# Minibinder substitutions against a Microgenomates AraC-type domain protein

The target is a protein from the Microgenomates group that contains an AraC-type arabinose-binding/dimerisation domain. The sequence used here may be just one domain of it.

Target sequence: MKVAKNDAKLITREFTTIYSYPASSKAISAAYIEVKGRHPSGEKEQFIEHDLHVLFYITKGSGTITIENMPYELQEGDVLTIQPGQKYFIEGNISYVVVTSPAYYSEQNEIVAD

The starting design is a helical minibinder of 76 residues: SEEVEEVFSLDELSEEEAENLKRFIEWLVRKVRKNGRSPEEIEEAVRLVRKKLEEKGLPEKRIEELLKKLRKLMKQ

The two are predicted to dock like this:
Amino acid sequence: MKVAKNDAKLITREFTTIYSYPASSKAISAAYIEVKGRHPSGEKEQFIEHDLHVLFYITKGSGTITIENMPYELQEGDVLTIQPGQKYFIEGNISYVVVTSPAYYSEQNEIVAD
Amino acid sequence: SEEVEEVFSLDELSEEEAENLKRFIEWLVRKVRKNGRSPEEIEEAVRLVRKKLEEKGLPEKRIEELLKKLRKLMKQ
């Protein structure tokens, strides 16, 4: 099923713009994210996706993703995956597609702060 | 799952929020059972569910009621 850009939910935060596409099933979903700074925005905050496998495909710019305290440089064309339960945060001037399996739901997400 | 639906009444939340949280709880219960129901796995699941219930604004008495049911489910 096609989801048009106009049907995406636009979420704007201090450093981030998110185009969240409604999932047509619970098996998989996608978003497009533009970061100019840090995501999550809090200096010591990190995400944990407890239930999701997450795939990033970098479409524009560059930055760094830190996964379980290991930094990885990112540039256009790179693919990166995050396993359920891994801490991560991203920073830079960077845009990417996020694919999750199963489909994203916020109740499984946790933000932790050191 | 029918177990989580029967045990957890989440009338304080919207239908979508309740369904999604029950889905997460079901996933946690399955994980704990598959991993042998260790005390460490149970307490981690309880911590996560408590955090989510607090974020949704449920009263503490209500949260403790739900967590008691959750512990029982995970130990079965």

The site on the target combines the loop residues Lys26, His50 and Asp51 with a stretch from Pro102 to Ile111, which runs from loop through a short helix into a strand. It offers the rings of His50 and Tyr105 for packing, and negative charge at Asp51, Glu107 and Glu110. The binder meets it with helices 2 and 3.

All structures here are computed, as is every verdict on whether a substitution strengthens, weakens or preserves binding; nothing is measured. Each mutant is made from the incumbent, the best design so far, and compared with it. Substitutions always refer to the binder.

1. E17K with F24M is expected to lower affinity for the target. In helix 2 of the incumbent, Phe24 lies against target His50, Tyr105, Glu107 and Gln108, while binder Glu17 only grazes Glu107. The mutant cannot be placed reliably on the target. A flexible methionine may be a poor replacement for the flat ring, though the two substitutions are not separated.

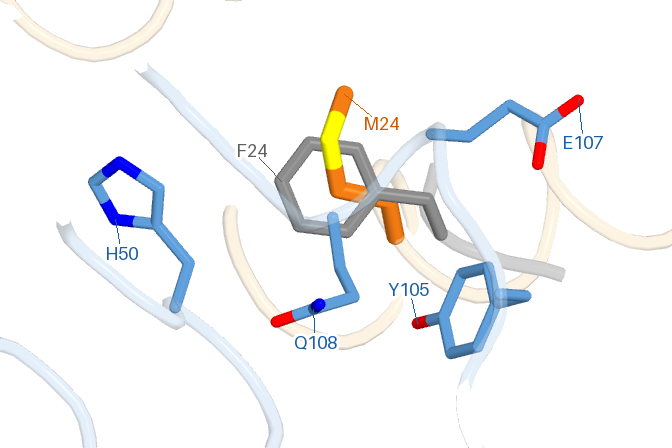
F24M beside target His50, Tyr105, Glu107 and Gln108, with the old side chain gray, the new one orange and the target's residues blue. Throughout, dashed lines are the polar contacts of just the one model drawn; some don't hold up in repeat predictions, and the text doesn't count them.

2. N20D with L48D is a large predicted regression from the incumbent. Binder Asn20, in helix 2, rests on target Tyr105 and Glu107, and binder Leu48, in helix 3, on target His50. No trustworthy complex emerges for the mutant. Either new carboxylate could be responsible: one would sit near the like charge of Glu107, and the other replaces a hydrophobic packing surface.

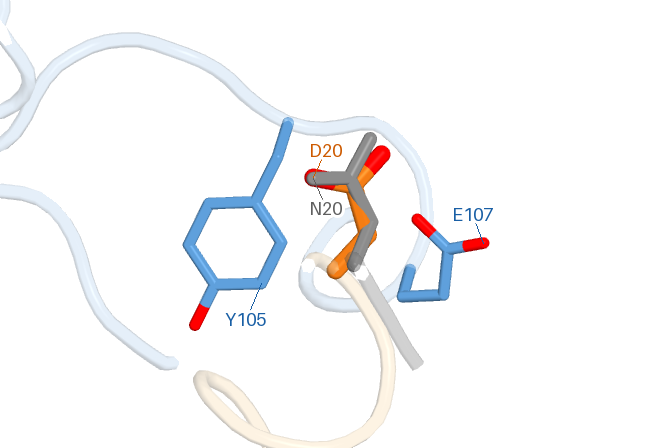
N20D with target Tyr105 and Glu107.

3. Benchmarked against the incumbent, the R47H and K52H mutant ranks far lower for predicted binding. Both positions are in helix 3, where Arg47 forms a salt bridge with target Glu110, and Lys52 lies along target Glu107 and hydrogen-bonds to the backbone of target Asn109. The mutant's pose is uncertain, but histidine is shorter and mostly neutral, so it probably suits this acidic stretch less well.

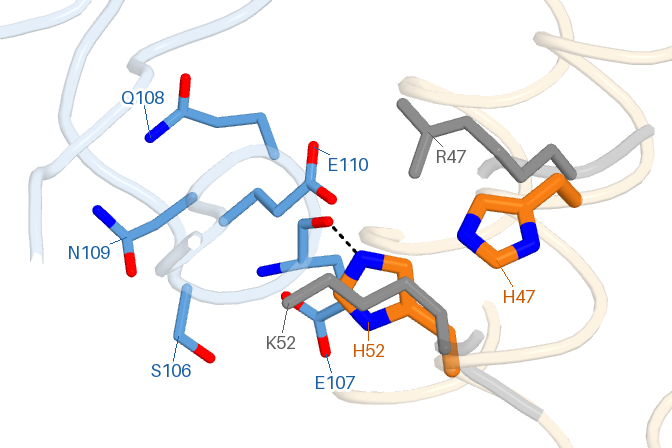
K52H and R47H with the target stretch from Ser106 to Glu110.

4. Once F24T is in the sequence, predicted affinity is much lower. This substitution isolates the binder ring that sits among target His50, Tyr105, Glu107 and Gln108, and without it the binder finds no dependable placement. Threonine is probably too small to span those residues, and its β-branching is also unfavorable in a helix.

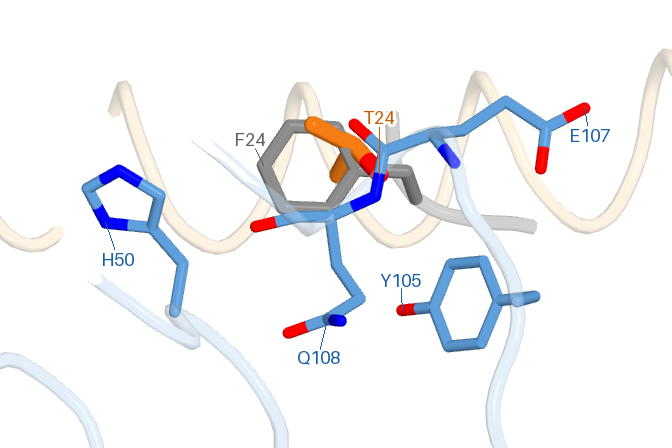
F24T with target His50, Tyr105, Glu107 and Gln108.

5. F24Y in the binder is expected to lower affinity sharply. Tyrosine keeps the ring that meets target His50 and Tyr105 and adds only a hydroxyl, yet the complex is no longer modelled with confidence. Aromatic character alone therefore seems insufficient. The space may lack either room or a hydrogen-bond partner for the polar tip.

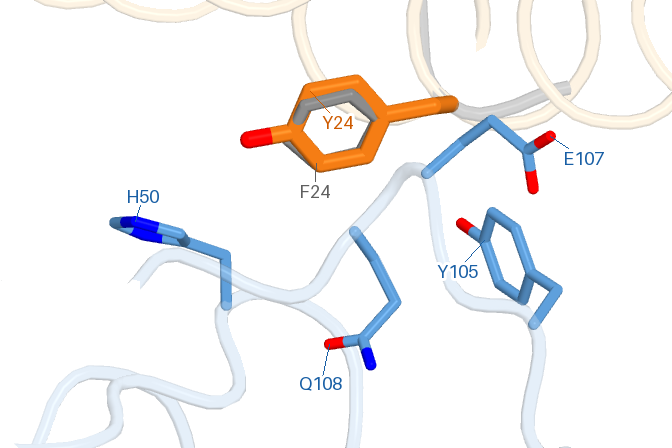
F24Y laid onto the incumbent's pose, with target His50, Tyr105, Glu107 and Gln108.

6. L48A is a large computed regression from the incumbent. Binder Leu48 presses against target His50, and trimming it to a methyl group leaves the binding mode unresolved. Since alanine is well suited to helices, the likelier cause is lost hydrophobic bulk, either against His50 or between the binder's own helices.

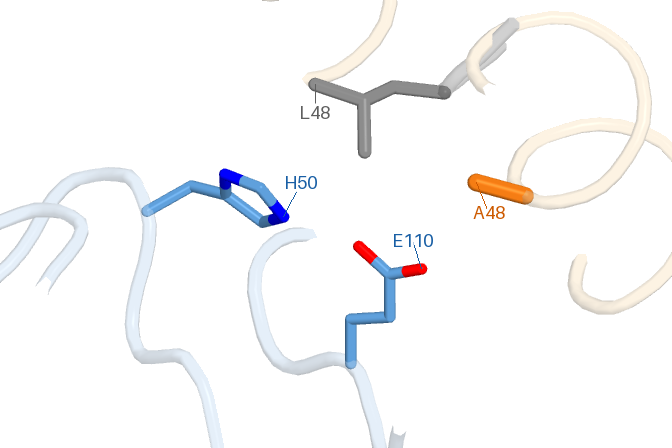
L48A with target His50 and Glu110.

7. Set against the incumbent, the R47Y mutant ranks lower for predicted binding. The salt bridge from binder Arg47 to target Glu110 gives way to a glancing contact from tyrosine. Binder Lys51 also loses its hydrogen bond to the backbone of target Ile111, while binder Arg23 gains one to the backbone of target Lys26. That gain apparently does not make up for the looser hold of helix 3 on the target strand.

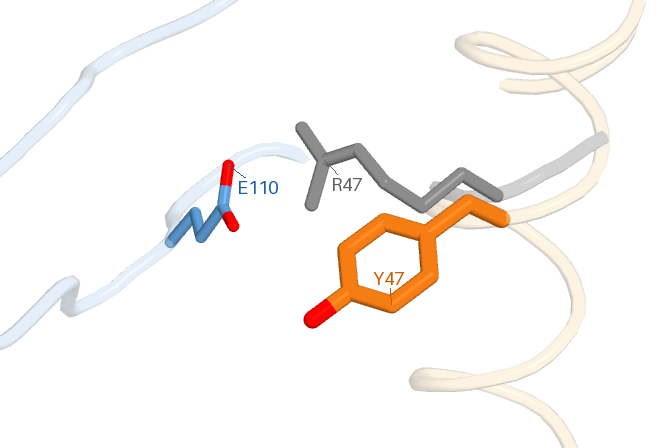
R47Y with target Glu110.

8. With L21R and R47W in the sequence, affinity is predicted to be much lower. In the incumbent, Leu21 of helix 2 leans on target Glu107 and Arg47 pairs with target Glu110. An arginine at 21 could in principle pair with Glu107, but the mutant yields no reliable pose to show it. Losing the charge at 47 plausibly contributes, as with R47Y.

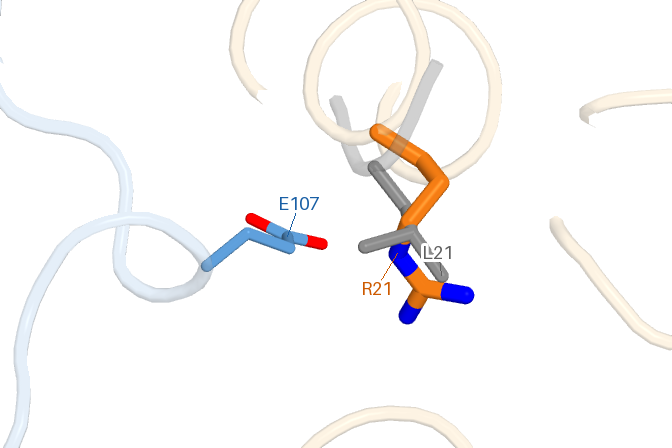
L21R with target Glu107.

9. E17L with R47Q is expected to lower affinity greatly. Binder Glu17 hardly reaches target Glu107, whereas binder Arg47 has a charged partner in target Glu110. Glutamine can hydrogen-bond but cannot form a salt bridge, which makes R47Q the likelier cause. The mutant's placement is uncertain, however, and an effect of E17L cannot be excluded.

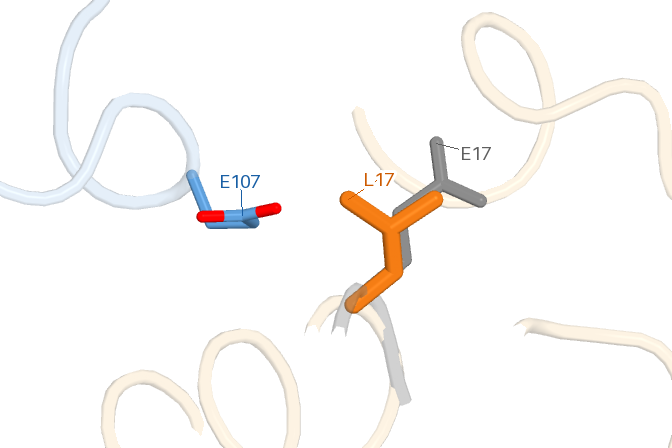
E17L with target Glu107.

10. N20Q with L48F marks a steep predicted regression from the incumbent. Both substitutions keep the general chemistry and add size, where binder Asn20 fits against target Tyr105 and Glu107 and binder Leu48 against target His50. Crowding at either spot is a reasonable guess, but there is no credible model of the complex to check it against.

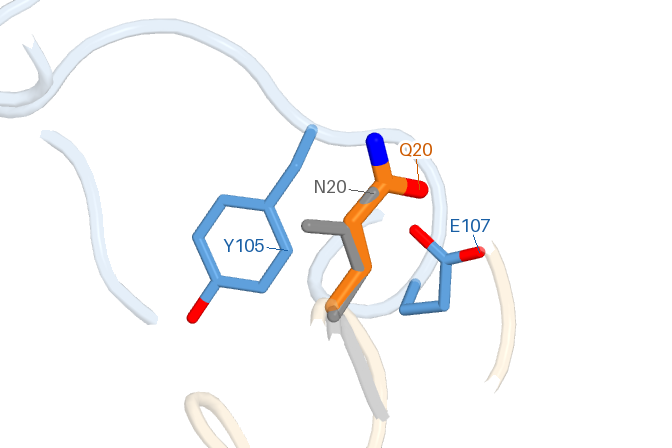
N20Q laid onto the incumbent's pose, with target Tyr105 and Glu107.

11. Compared with the incumbent, the E17M and F24Y mutant ranks far lower for modelled binding. Its contacts cannot be assigned with confidence. F24Y alone already gives a large drop, presumably by disturbing the fit around target His50 and Tyr105. Methionine at the peripheral position 17, near target Glu107, does not rescue it.

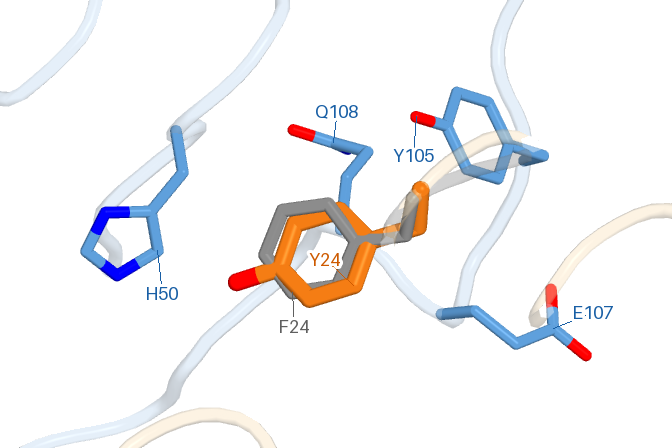
F24Y superposed on the incumbent's pose, among target His50, Tyr105, Glu107 and Gln108.

12. Once E17Y and L21V are in the sequence, computed affinity is lower. Both positions face target Glu107, which binder Glu17 skims and binder Leu21 contacts more fully. The mutant has no well-defined pose, so the contacts do not reveal whether the added ring, the shorter side chain or their combination is responsible.

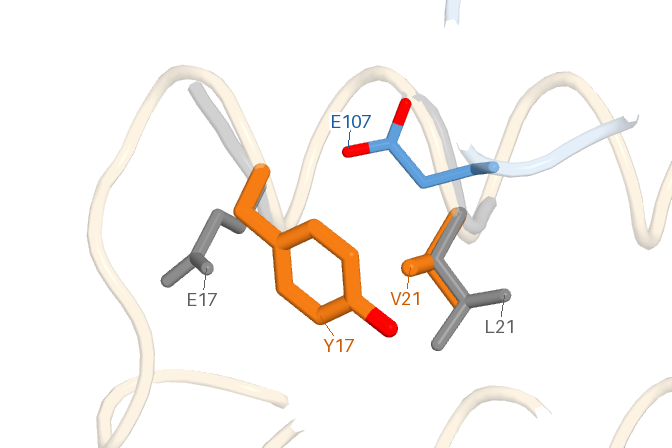
E17Y and L21V with target Glu107.

13. W27F in the binder is expected to raise affinity greatly. Trp27, in helix 2, lies on target His50 and Asp51 and hydrogen-bonds to Asp51. Phenylalanine keeps the packing against both and gives up the hydrogen bond. Meanwhile, binder Arg23 leaves target Lys26 and gains a hydrogen bond to the backbone of target Ala103. The smaller ring may let helix 2 seat more comfortably, which would outweigh the lost polar contact. W27F is carried forward in the new incumbent.

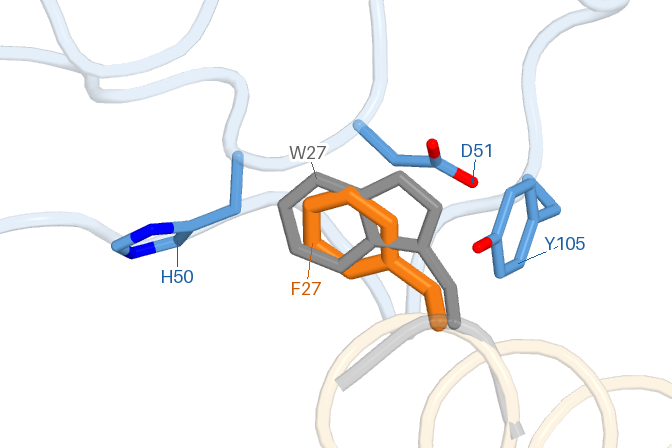
W27F with target His50, Asp51 and Tyr105.

14. L21V with N35R is a predicted improvement on the incumbent. Valine at 21 only brushes target Glu107, where leucine sat against it, and binder Asn20 now hydrogen-bonds to that glutamate. A like-charge approach between binder Glu44 and target Glu110 also disappears. Position 35, in helix 2, has no lasting target contact before or after. The benefit thus seems indirect and cannot be assigned to either substitution, especially as L21V accompanies a loss in mutant 12, with a different partner and background. Both are carried forward.

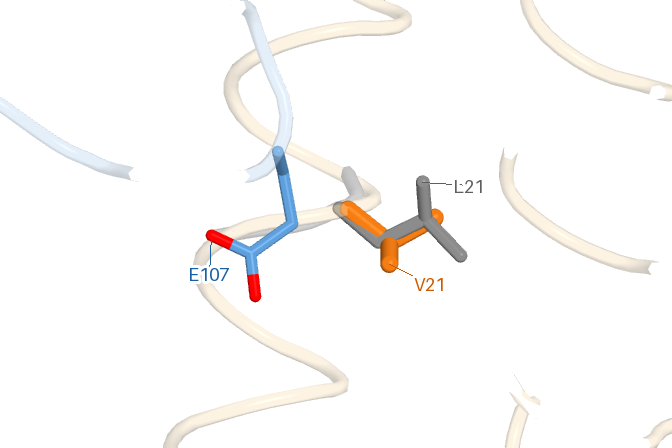
L21V with target Glu107.

15. Benchmarked against the new incumbent, the V21N and R47Y mutant ranks far lower for predicted binding. Position 21 stays in marginal contact with target Glu107, while tyrosine at 47 again forfeits the salt bridge to target Glu110. Elsewhere, binder Phe24 parts from target His50, and binder Lys56 loses both its packing and its salt bridge with target Glu107, although binder Arg23 returns to target Lys26. The drop is larger than for R47Y alone, so asparagine, a weak helix former, or the changed background may add to it.

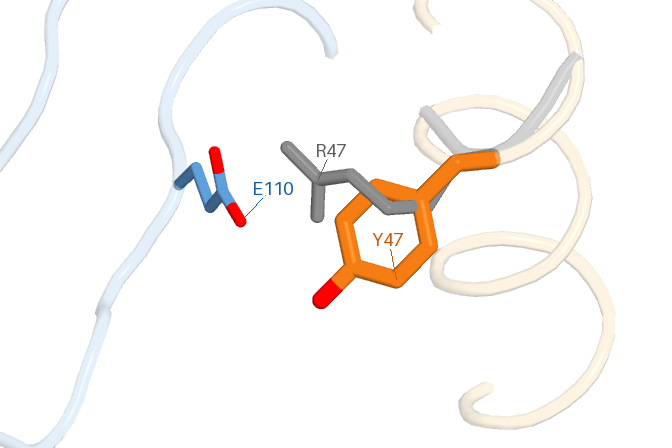
R47Y beside target Glu110.

16. With E40A and P59S in the sequence, predicted affinity is about the same. Binder position 40 is in helix 3 and position 59 in a loop, and neither engages the target consistently with the old or the new side chain. That probably explains the tolerance. Neither substitution is kept.

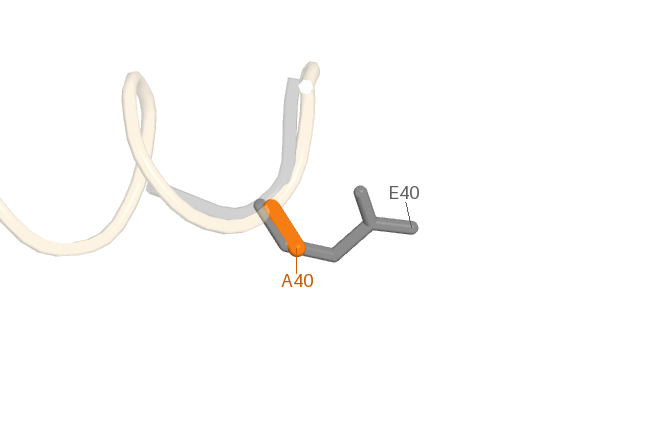
E40A, with no target residue near enough to be drawn.

17. K52V in the binder is expected to leave affinity roughly intact. Valine still rests on target Glu107 but cannot make the lysine's hydrogen bond to the backbone of target Asn109, and binder Arg23 picks up contact with target Lys26. The charge and hydrogen bond at 52 appear dispensable in this background, which hints that R47H matters in mutant 3, though histidine at 52 is never tested alone. The incumbent stays.

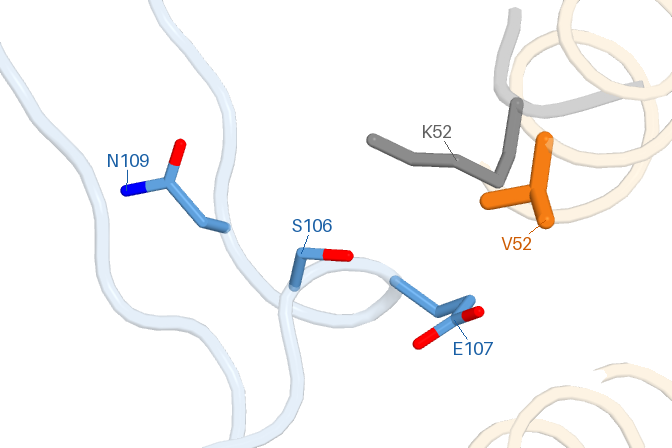
K52V with target Ser106, Glu107 and Asn109.

The best design overall is mutant 14, which carries L21V, W27F and N35R. It ranks far above the starting design for predicted binding, and its interface is modelled with confidence.

Final sequence: SEEVEEVFSLDELSEEEAENVKRFIEFLVRKVRKRGRSPEEIEEAVRLVRKKLEEKGLPEKRIEELLKKLRKLMKQ

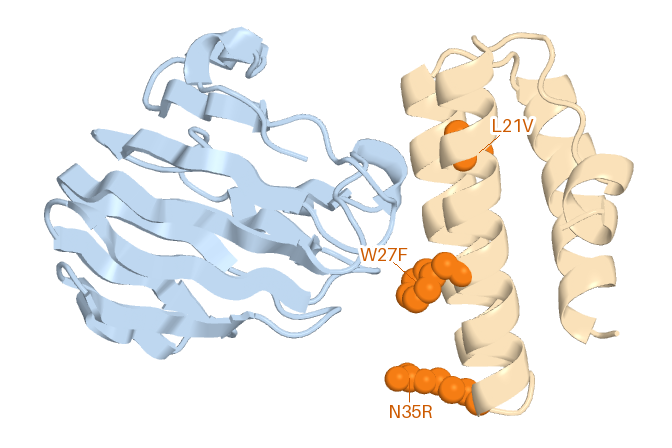
The whole final complex, with the target pale blue, the binder pale orange and the side chains from L21V, W27F and N35R as orange spheres.

For this target, the predictions favor a hydrophobic patch around target His50, made of binder Phe24, Phe27 and Leu48. Position 24 prefers phenylalanine: threonine and tyrosine each cost a great deal, and methionine appears in a weaker pair. At 27, phenylalanine does far better than tryptophan despite making no hydrogen bond. At 48, leucine is much preferred to alanine, and pairs containing aspartate or phenylalanine there also fare badly.

Around that patch, the predictions favor long side chains of complementary charge. Binder Arg47 and Lys51 pair with target Glu110, binder Lys56 with target Glu107, and binder Glu19 with target Lys26. Of these, only Arg47 is varied, and every mutant that replaces it ranks lower. The best model also has hydrogen bonds from binder Asn20 to target Glu107 and from binder Arg23 to the backbone of target Ala103.

The changes to avoid, on these predictions, are shrinking or adding polarity to the ring at 24, trimming Leu48 and removing the positive charge at 47. Replacing Asn20 deserves caution, though it is tested only in pairs. Position 52 tolerates valine, and positions 40 and 59, which make no steady contact with the target, appear to leave room for variation.